Reading an antibody interface with a Rhizobium DUF3572 protein

The surface this antibody covers on its target, a DUF3572 family protein from Rhizobium, is mostly helical, with charged and polar side chains set among prolines, leucines and alanines.

Target sequence: MKNRDIPPGAEETAVAVLGWLANEPDMLSRFLALSGVQPGQLREAVNDPGFLAGMLEFLMQHEPTLMAFCAATETKPETVVSAHQQYVRPSLDSGEY

Starting antibody Fv: VH: EVQLVQSGAEVKKPGESLKISCKGSGYNFDDHLIGWVRQMPGKGLEWMGIILPVFSSTRYSPSFQGQVTISADKSITTAYLQWSSLKASDTAMYYCARLTTQGKSIFIDLWGQGTLVTVSS VL: DIVMTQTPLSSPVTLGQPASISCRSSQSLVDNYGNTFLSWLQQRPGQPPRLLIYEASNRASGVPDRFSGSGAGTDFTLKISRVEAEDVGVYYCMQTLLGPYTFGGGTKVEIK

Modelled complex:
Amino acid sequence: MKNRDIPPGAEETAVAVLGWLANEPDMLSRFLALSGVQPGQLREAVNDPGFLAGMLEFLMQHEPTLMAFCAATETKPETVVSAHQQYVRPSLDSGEY
Amino acid sequence: EVQLVQSGAEVKKPGESLKISCKGSGYNFDDHLIGWVRQMPGKGLEWMGIILPVFSSTRYSPSFQGQVTISADKSITTAYLQWSSLKASDTAMYYCARLTTQGKSIFIDLWGQGTLVTVSS
Amino acid sequence: DIVMTQTPLSSPVTLGQPASISCRSSQSLVDNYGNTFLSWLQQRPGQPPRLLIYEASNRASGVPDRFSGSGAGTDFTLKISRVEAEDVGVYYCMQTLLGPYTFGGGTKVEIK
């Protein structure tokens, strides 16, 4: 049902953040609470690009958290910002055209 | 009734293993963080580490990393703190605590009654 | 690690008089959403800790209104407007912004 054009690099970044958060139980739990998602619902939630966009935004909203992710995964902060921009851009099938 | 109930007091000798428990009831155990806090005799509170039971995802305070194991069994709504080889310096009161993320922050909203561990030769 | 500095170490108070406890953190406890990760705990003699105040100023359920929390950023205060006999114990501030979570050293409130 989804028809979003998410670049592979942005998707790879979102997966890396999710894998990192899975080992950060307090940060993961806080993000899920902000998103209205119970931890037991995570498997379904990750199929939603809106959820992944919110996850990237969560990292971007707290610089020490963003830097911790970037250091742990050898990722540049601008890669996370770019990935977030790709997830929040308007979709072609949104009816804007 | 929402509560955390810990296992009873333990008297041990150095070198022995120990696993103490913290049973959560009256709430959805899988979806809440459980932390462990040490209080040495006459001293303040020390954070040991945290677990999210649904994924068995743990994080330890650096001074406790490699010294203890935190685990959970969600089928019986129980968290554990475990030593493979106790030292006399492990003599302390140990609390489990539930953290809530209700709203947009995180804080401890429920404490267990404590488990006194005495390690002496 | 975020260092939590608590003063005074001991607060002897005449029954019915106010008490004030200070807590200072080595860095701001406010996140980019504006939430404050500071709690106050009470530990009565021989009992486990209990939550008094969360998010710097919100009383937990069942906590009398003589307890109040204030402050922002790095400087926080717990006040007891009229100390009662049951308020004897040790009070701790605690931060949960960044792991490892850290506590203040404790303030013993006692009746003189």

Every structure and change in binding described here is a computational prediction, not an experimental observation. Antibody residues are marked heavy or light and numbered sequentially along each chain; unmarked residues belong to the target. Each variant is compared with the baseline, the best design so far.

Light F37 rests against R30, so what does adding a hydroxyl with light F37Y do? Predicted affinity stays about the same, and the baseline stands. Tyrosine meets R30 too, which suggests that the shared ring is what matters.

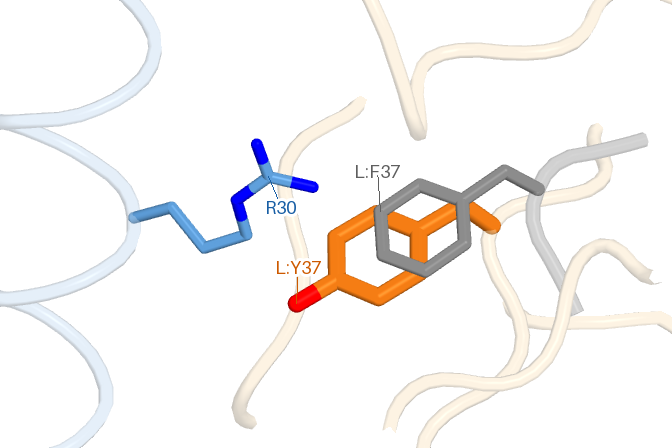
Light F37Y beside R30, with the old side chain gray, the new one orange and the target blue. Throughout, dashed lines are the polar contacts of just the one model drawn; the text goes by what most predictions agree on, which may be fewer bonds.

Heavy S57 hydrogen-bonds to the backbone of A22 and touches P25. How does heavy S57L fare? Computed binding goes down. Leucine still touches P25, and light L98 gains contact with P64, but these apparently cannot repay the lost hydrogen bond.

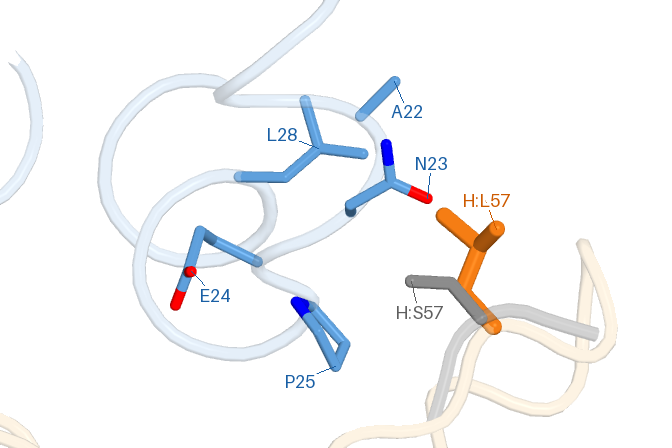
Heavy S57L among target residues A22, N23, E24, P25 and L28.

Light L97 only grazes H62. What happens when light L97D puts a charge there? Predicted affinity increases, and this becomes the baseline. The aspartate forms a salt bridge with R30, and its backbone hydrogen-bonds to the same residue. Contacts shift elsewhere too, including a new hydrogen bond from light N32 to Q61, but pairing with the positive arginine is the likeliest source of the gain.

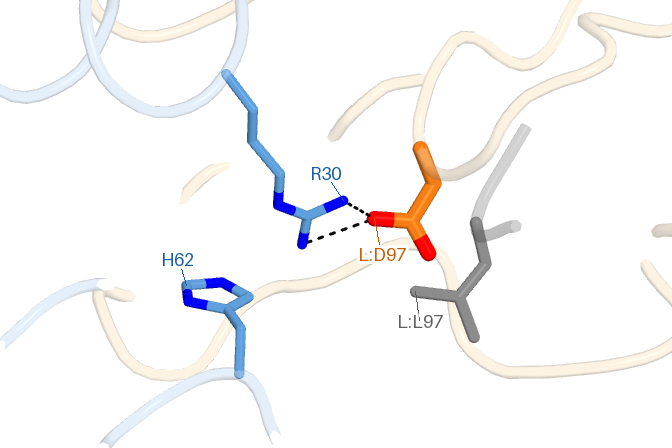
Light L97D with target residues R30 and H62.

Heavy L52 lies against P39. What does another leucine-to-acid mutation, heavy L52E, do? It is expected to hurt. Glutamate only skims P25, L28 and P39, nonpolar neighbors that presumably offer its charge nothing in exchange for lost water.

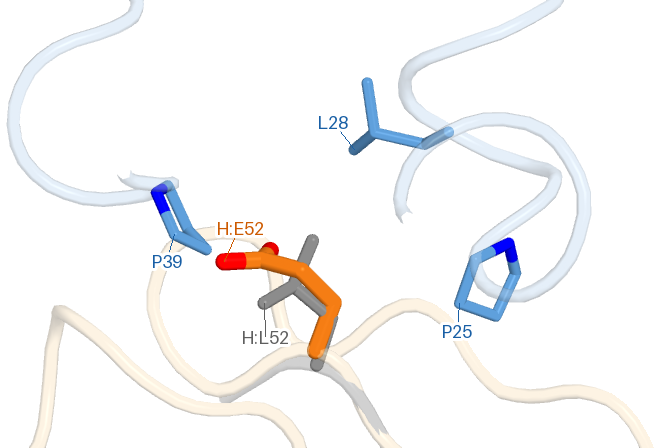
Heavy L52E near P25, L28 and P39.

Light N32 hydrogen-bonds to the backbone and side chain of Q61. What if light N32Q lengthens it by a carbon? The variant is a poorer predicted binder. Glutamine lies against Q61 without those bonds, probably because the same amide now sits at an unsuitable distance or angle.

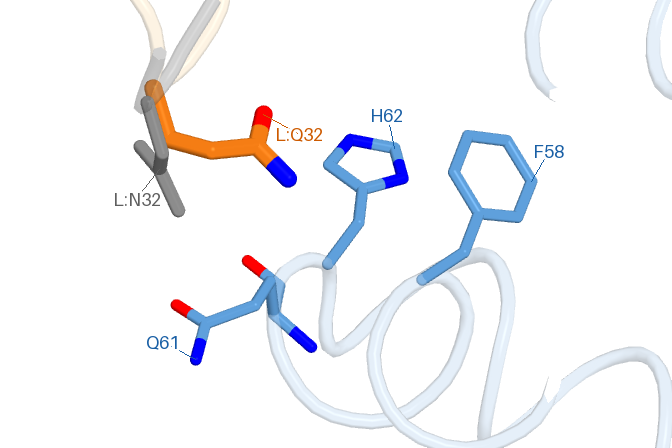
Light N32Q with F58, Q61 and H62.

Heavy I106 contacts S29 and R30, while light L98 just brushes R30. What comes of combining heavy I106N with light L98W? Computed binding is essentially unchanged, and neither mutation is kept. The asparagine hydrogen-bonds to S29, and the tryptophan spreads over M27, H62, P64 and T65. Both may be neutral, or one may offset the other; a wider footprint does not guarantee a gain.

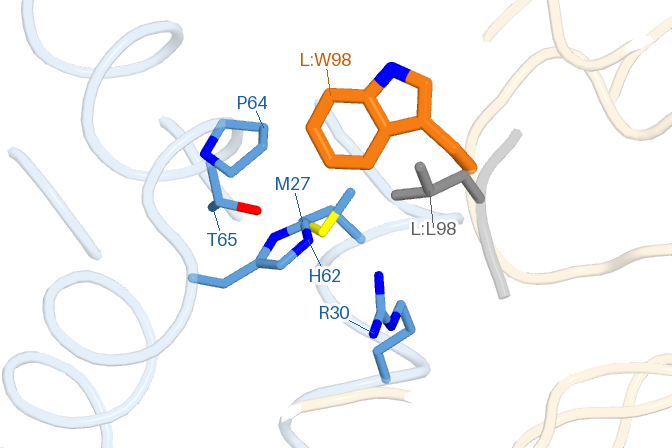
Light L98W with M27, R30, H62, P64 and T65.

Heavy S105 scarcely reaches A33. How does the much bulkier heavy S105W compare? The calculation disfavors it. Tryptophan makes the same glancing contact, so the contacts leave the decline unexplained.

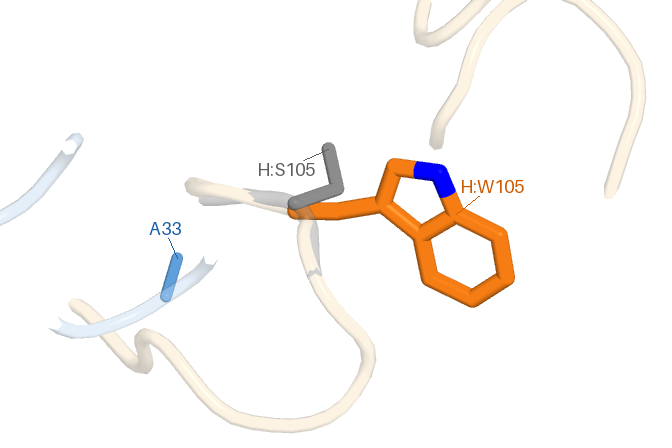
Heavy S105W beside A33.

Heavy Q102 has no consistent contact with the target. What is the effect of heavy Q102D? Predicted affinity decreases. Aspartate finds no partner either, but neighboring heavy T101 loses its contact with S29, which suggests an indirect effect on the shape of heavy CDR3.

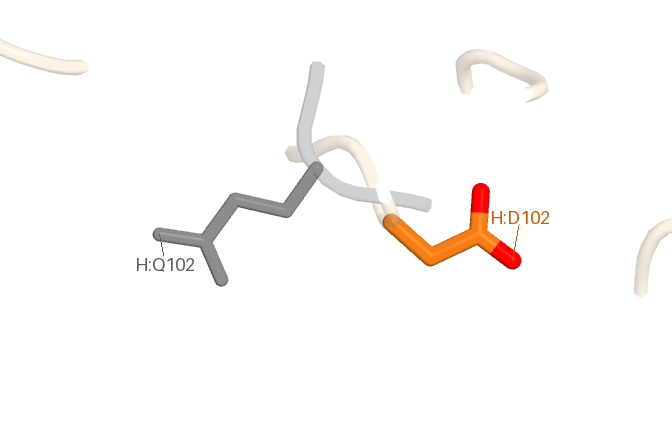
Heavy Q102D, with the earlier binder overlaid on the new pose and no target residue close enough to draw.

Heavy S57 still bonds to the A22 backbone and, in this baseline, touches N23. What about heavy S57D? Computed binding goes down sharply, and the variant cannot be placed reliably on the target. One possible reason is that serine donates a hydrogen bond to a backbone carbonyl. Neither leucine nor a charged aspartate can do so, and aspartate also brings negative charge near E24.

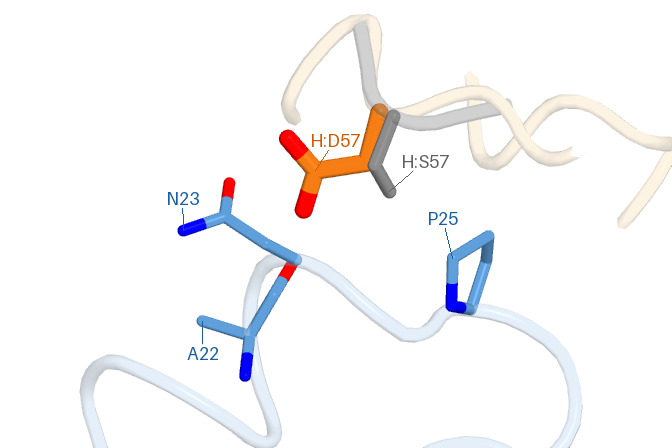
Heavy S57D with A22, N23 and P25.

Light F37D replaces the ring that leans on R30 with an acid. How does that trade work out? It is expected to hurt, although the aspartate does form a salt bridge with R30. Among other shifts, light N32 loses its hydrogen bonds to Q61. With light D97 already pairing with the arginine, a ring here, whether phenylalanine or tyrosine, seems more useful than another charge.

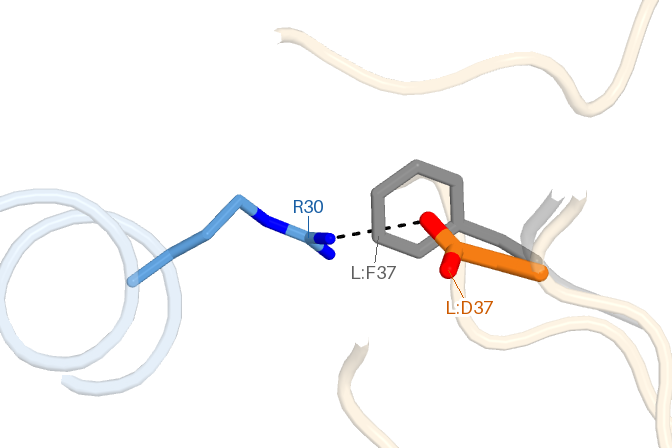
Light F37D beside R30, with the earlier binder overlaid on the new pose.

Heavy R59 forms a salt bridge with E24 and touches P25, while heavy T101 meets S29 and A33. What do heavy R59H and heavy T101V do together? Predicted affinity decreases. Valine keeps the threonine's contacts, whereas histidine keeps P25 but exchanges the salt bridge for a hydrogen bond to D26. The lost charge pair is a plausible cause, though neither mutation is tested alone.

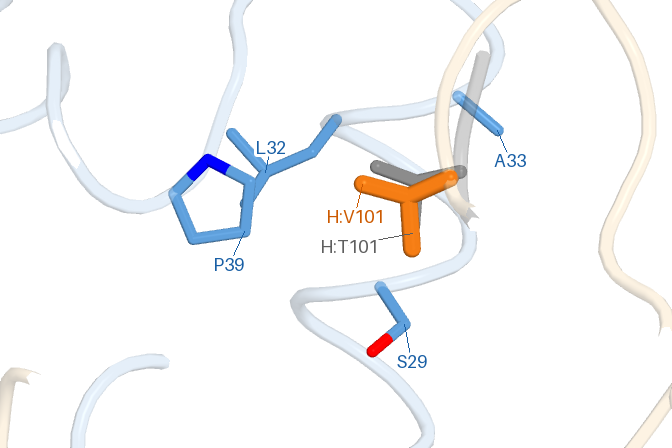
Heavy T101V with S29, L32, A33 and P39.

Light G99 is in marginal contact with D26. What happens when light G99R gives it a long, positive side chain? The result is a poorer predicted binder. Arginine forms salt bridges with E24 and D26, yet hydrogen bonds disappear between heavy S57 and A22, light N32 and the Q61 side chain, and the light D97 backbone and R30. Accommodating it appears to disturb the fit elsewhere.

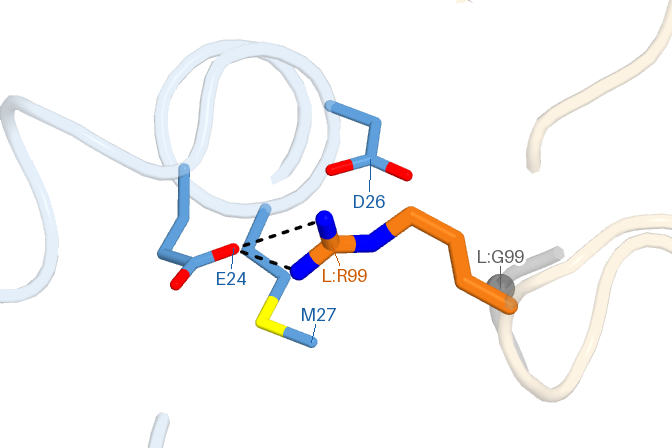
Light G99R with E24, D26 and M27, with the earlier binder overlaid on the new pose.

Heavy D31 sits against Q38. How does the design respond to heavy D31P? The calculation strongly disfavors it and yields no dependable bound arrangement. Proline restricts the backbone and removes its amide hydrogen, which may distort this part of heavy CDR1.

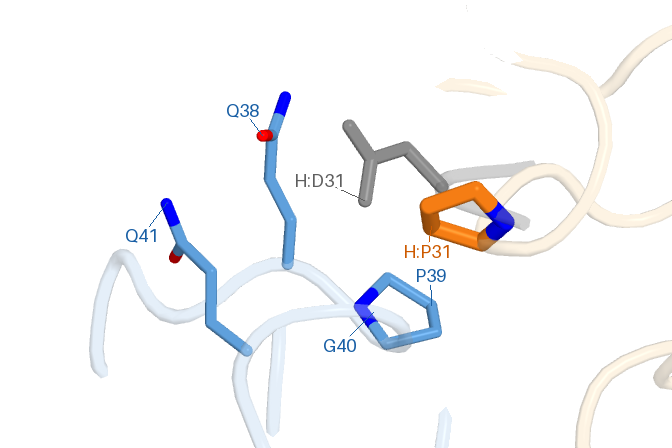
Heavy D31P near Q38, P39, G40 and Q41, with the variant overlaid on the earlier design's pose.

Heavy H32 makes no lasting target contact, and heavy S105 only brushes A33. What of heavy H32Y together with heavy S105T? Computed binding goes up, and both enter the baseline. Tyrosine just reaches P39, and threonine still grazes A33. These faint contacts do not explain the gain, and neither mutation can be credited separately.

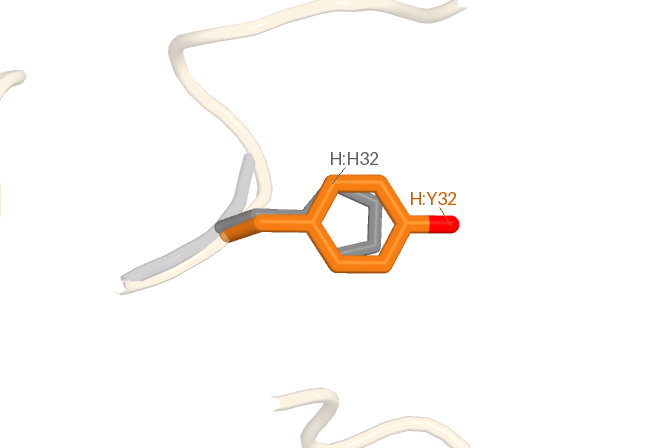
Heavy H32Y, with no target residue close enough to draw.

Heavy T58 lies at the fringe of N23 and P25, as heavy T105 does at A33. Where do heavy T58I and heavy T105A lead? The pair is expected to hurt. Isoleucine skims P25 and alanine skims A33. Each mutation removes a hydroxyl, but the contacts reveal neither a cause nor which one matters.

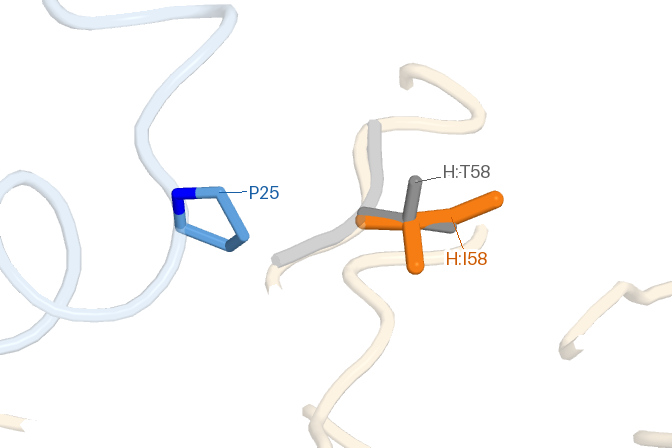
Heavy T58I beside P25.

Light D97 holds R30 through a salt bridge and a backbone hydrogen bond. How does a ring do here, in light D97F? Predicted affinity decreases. Phenylalanine keeps the backbone bond and rests on R30 but cannot pair with its charge, supporting the idea that the salt bridge is what sets aspartate above both leucine and phenylalanine.

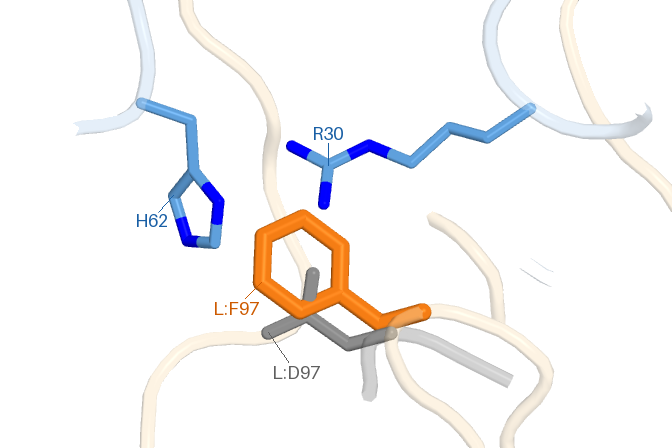
Light D97F with R30 and H62.

Heavy F55 nestles against L28 and L42. What follows from the smaller side chain of heavy F55L? This variant is a better predicted binder and becomes the baseline. Leucine keeps L42 and meets A22 in place of L28, perhaps fitting this nonpolar patch more comfortably than a flat ring.

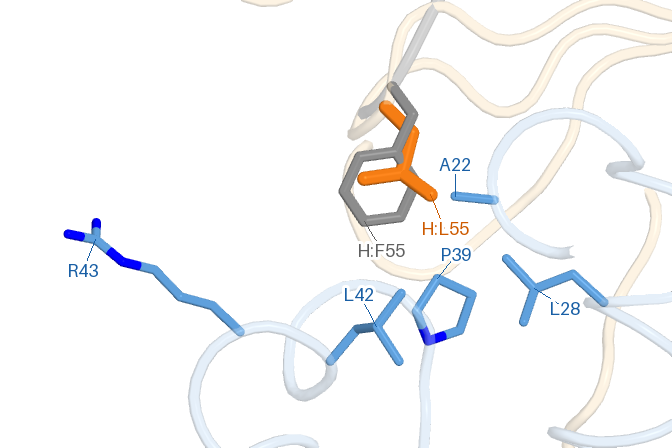
Heavy F55L among A22, L28, P39, L42 and R43.

Heavy L33 contacts P25 and S29. What does shrinking this one with heavy L33S do? Computed binding goes down steeply. Serine hardly reaches S29, while light Y33 loses Q61 and light L98 loses P64. The leucine's bulk probably helps seat the whole antibody.

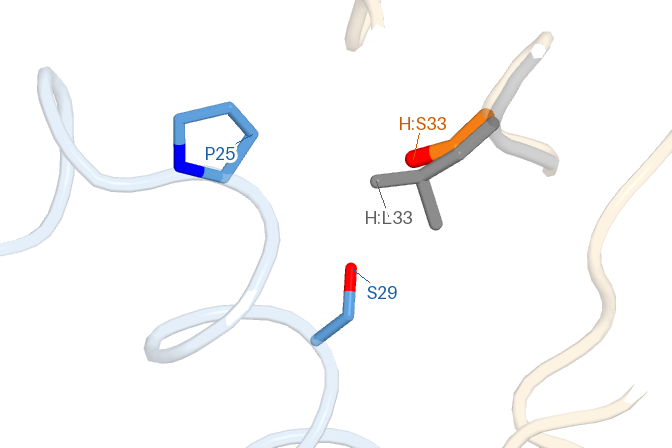
Heavy L33S with P25 and S29.

The best design overall carries light L97D with heavy H32Y, heavy F55L and heavy S105T. It is a far better predicted binder than the start, and its interface is modelled with confidence.

Final antibody Fv: VH: EVQLVQSGAEVKKPGESLKISCKGSGYNFDDYLIGWVRQMPGKGLEWMGIILPVLSSTRYSPSFQGQVTISADKSITTAYLQWSSLKASDTAMYYCARLTTQGKTIFIDLWGQGTLVTVSS VL: DIVMTQTPLSSPVTLGQPASISCRSSQSLVDNYGNTFLSWLQQRPGQPPRLLIYEASNRASGVPDRFSGSGAGTDFTLKISRVEAEDVGVYYCMQTDLGPYTFGGGTKVEIK

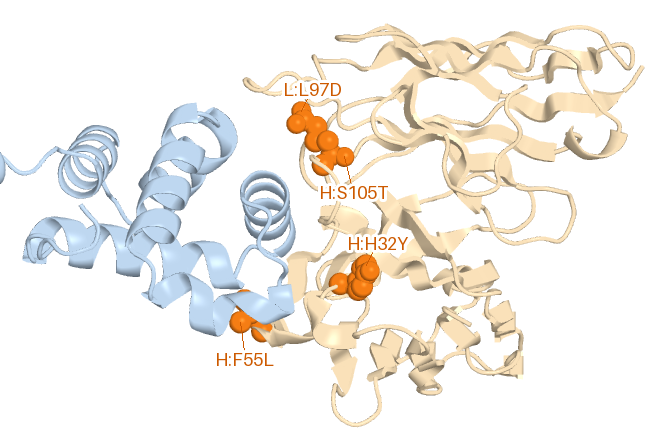
The whole final complex, with the target pale blue, the binder pale orange and side chains that differ from the start as orange spheres.

On the light chain, the predictions favor meeting R30 with an acid at light 97 and an aromatic ring at light 37, and holding Q61 with asparagine at light 32. On the heavy chain, they favor leucines at heavy 33, 52 and 55 over the nonpolar surface of A22, P25, P39 and L42, along with serine at heavy 57 for the A22 backbone. Arginine at heavy 59, opposite E24, and the combination of heavy Y32 and heavy T105 are also preferred, though that evidence comes from paired mutations.

The predictions weigh most heavily against proline at heavy 31, serine at heavy 33 and aspartate at heavy 57. They also disfavor acids at heavy 52 and 102, tryptophan at heavy 105, and extra salt bridges that come at the cost of existing hydrogen bonds.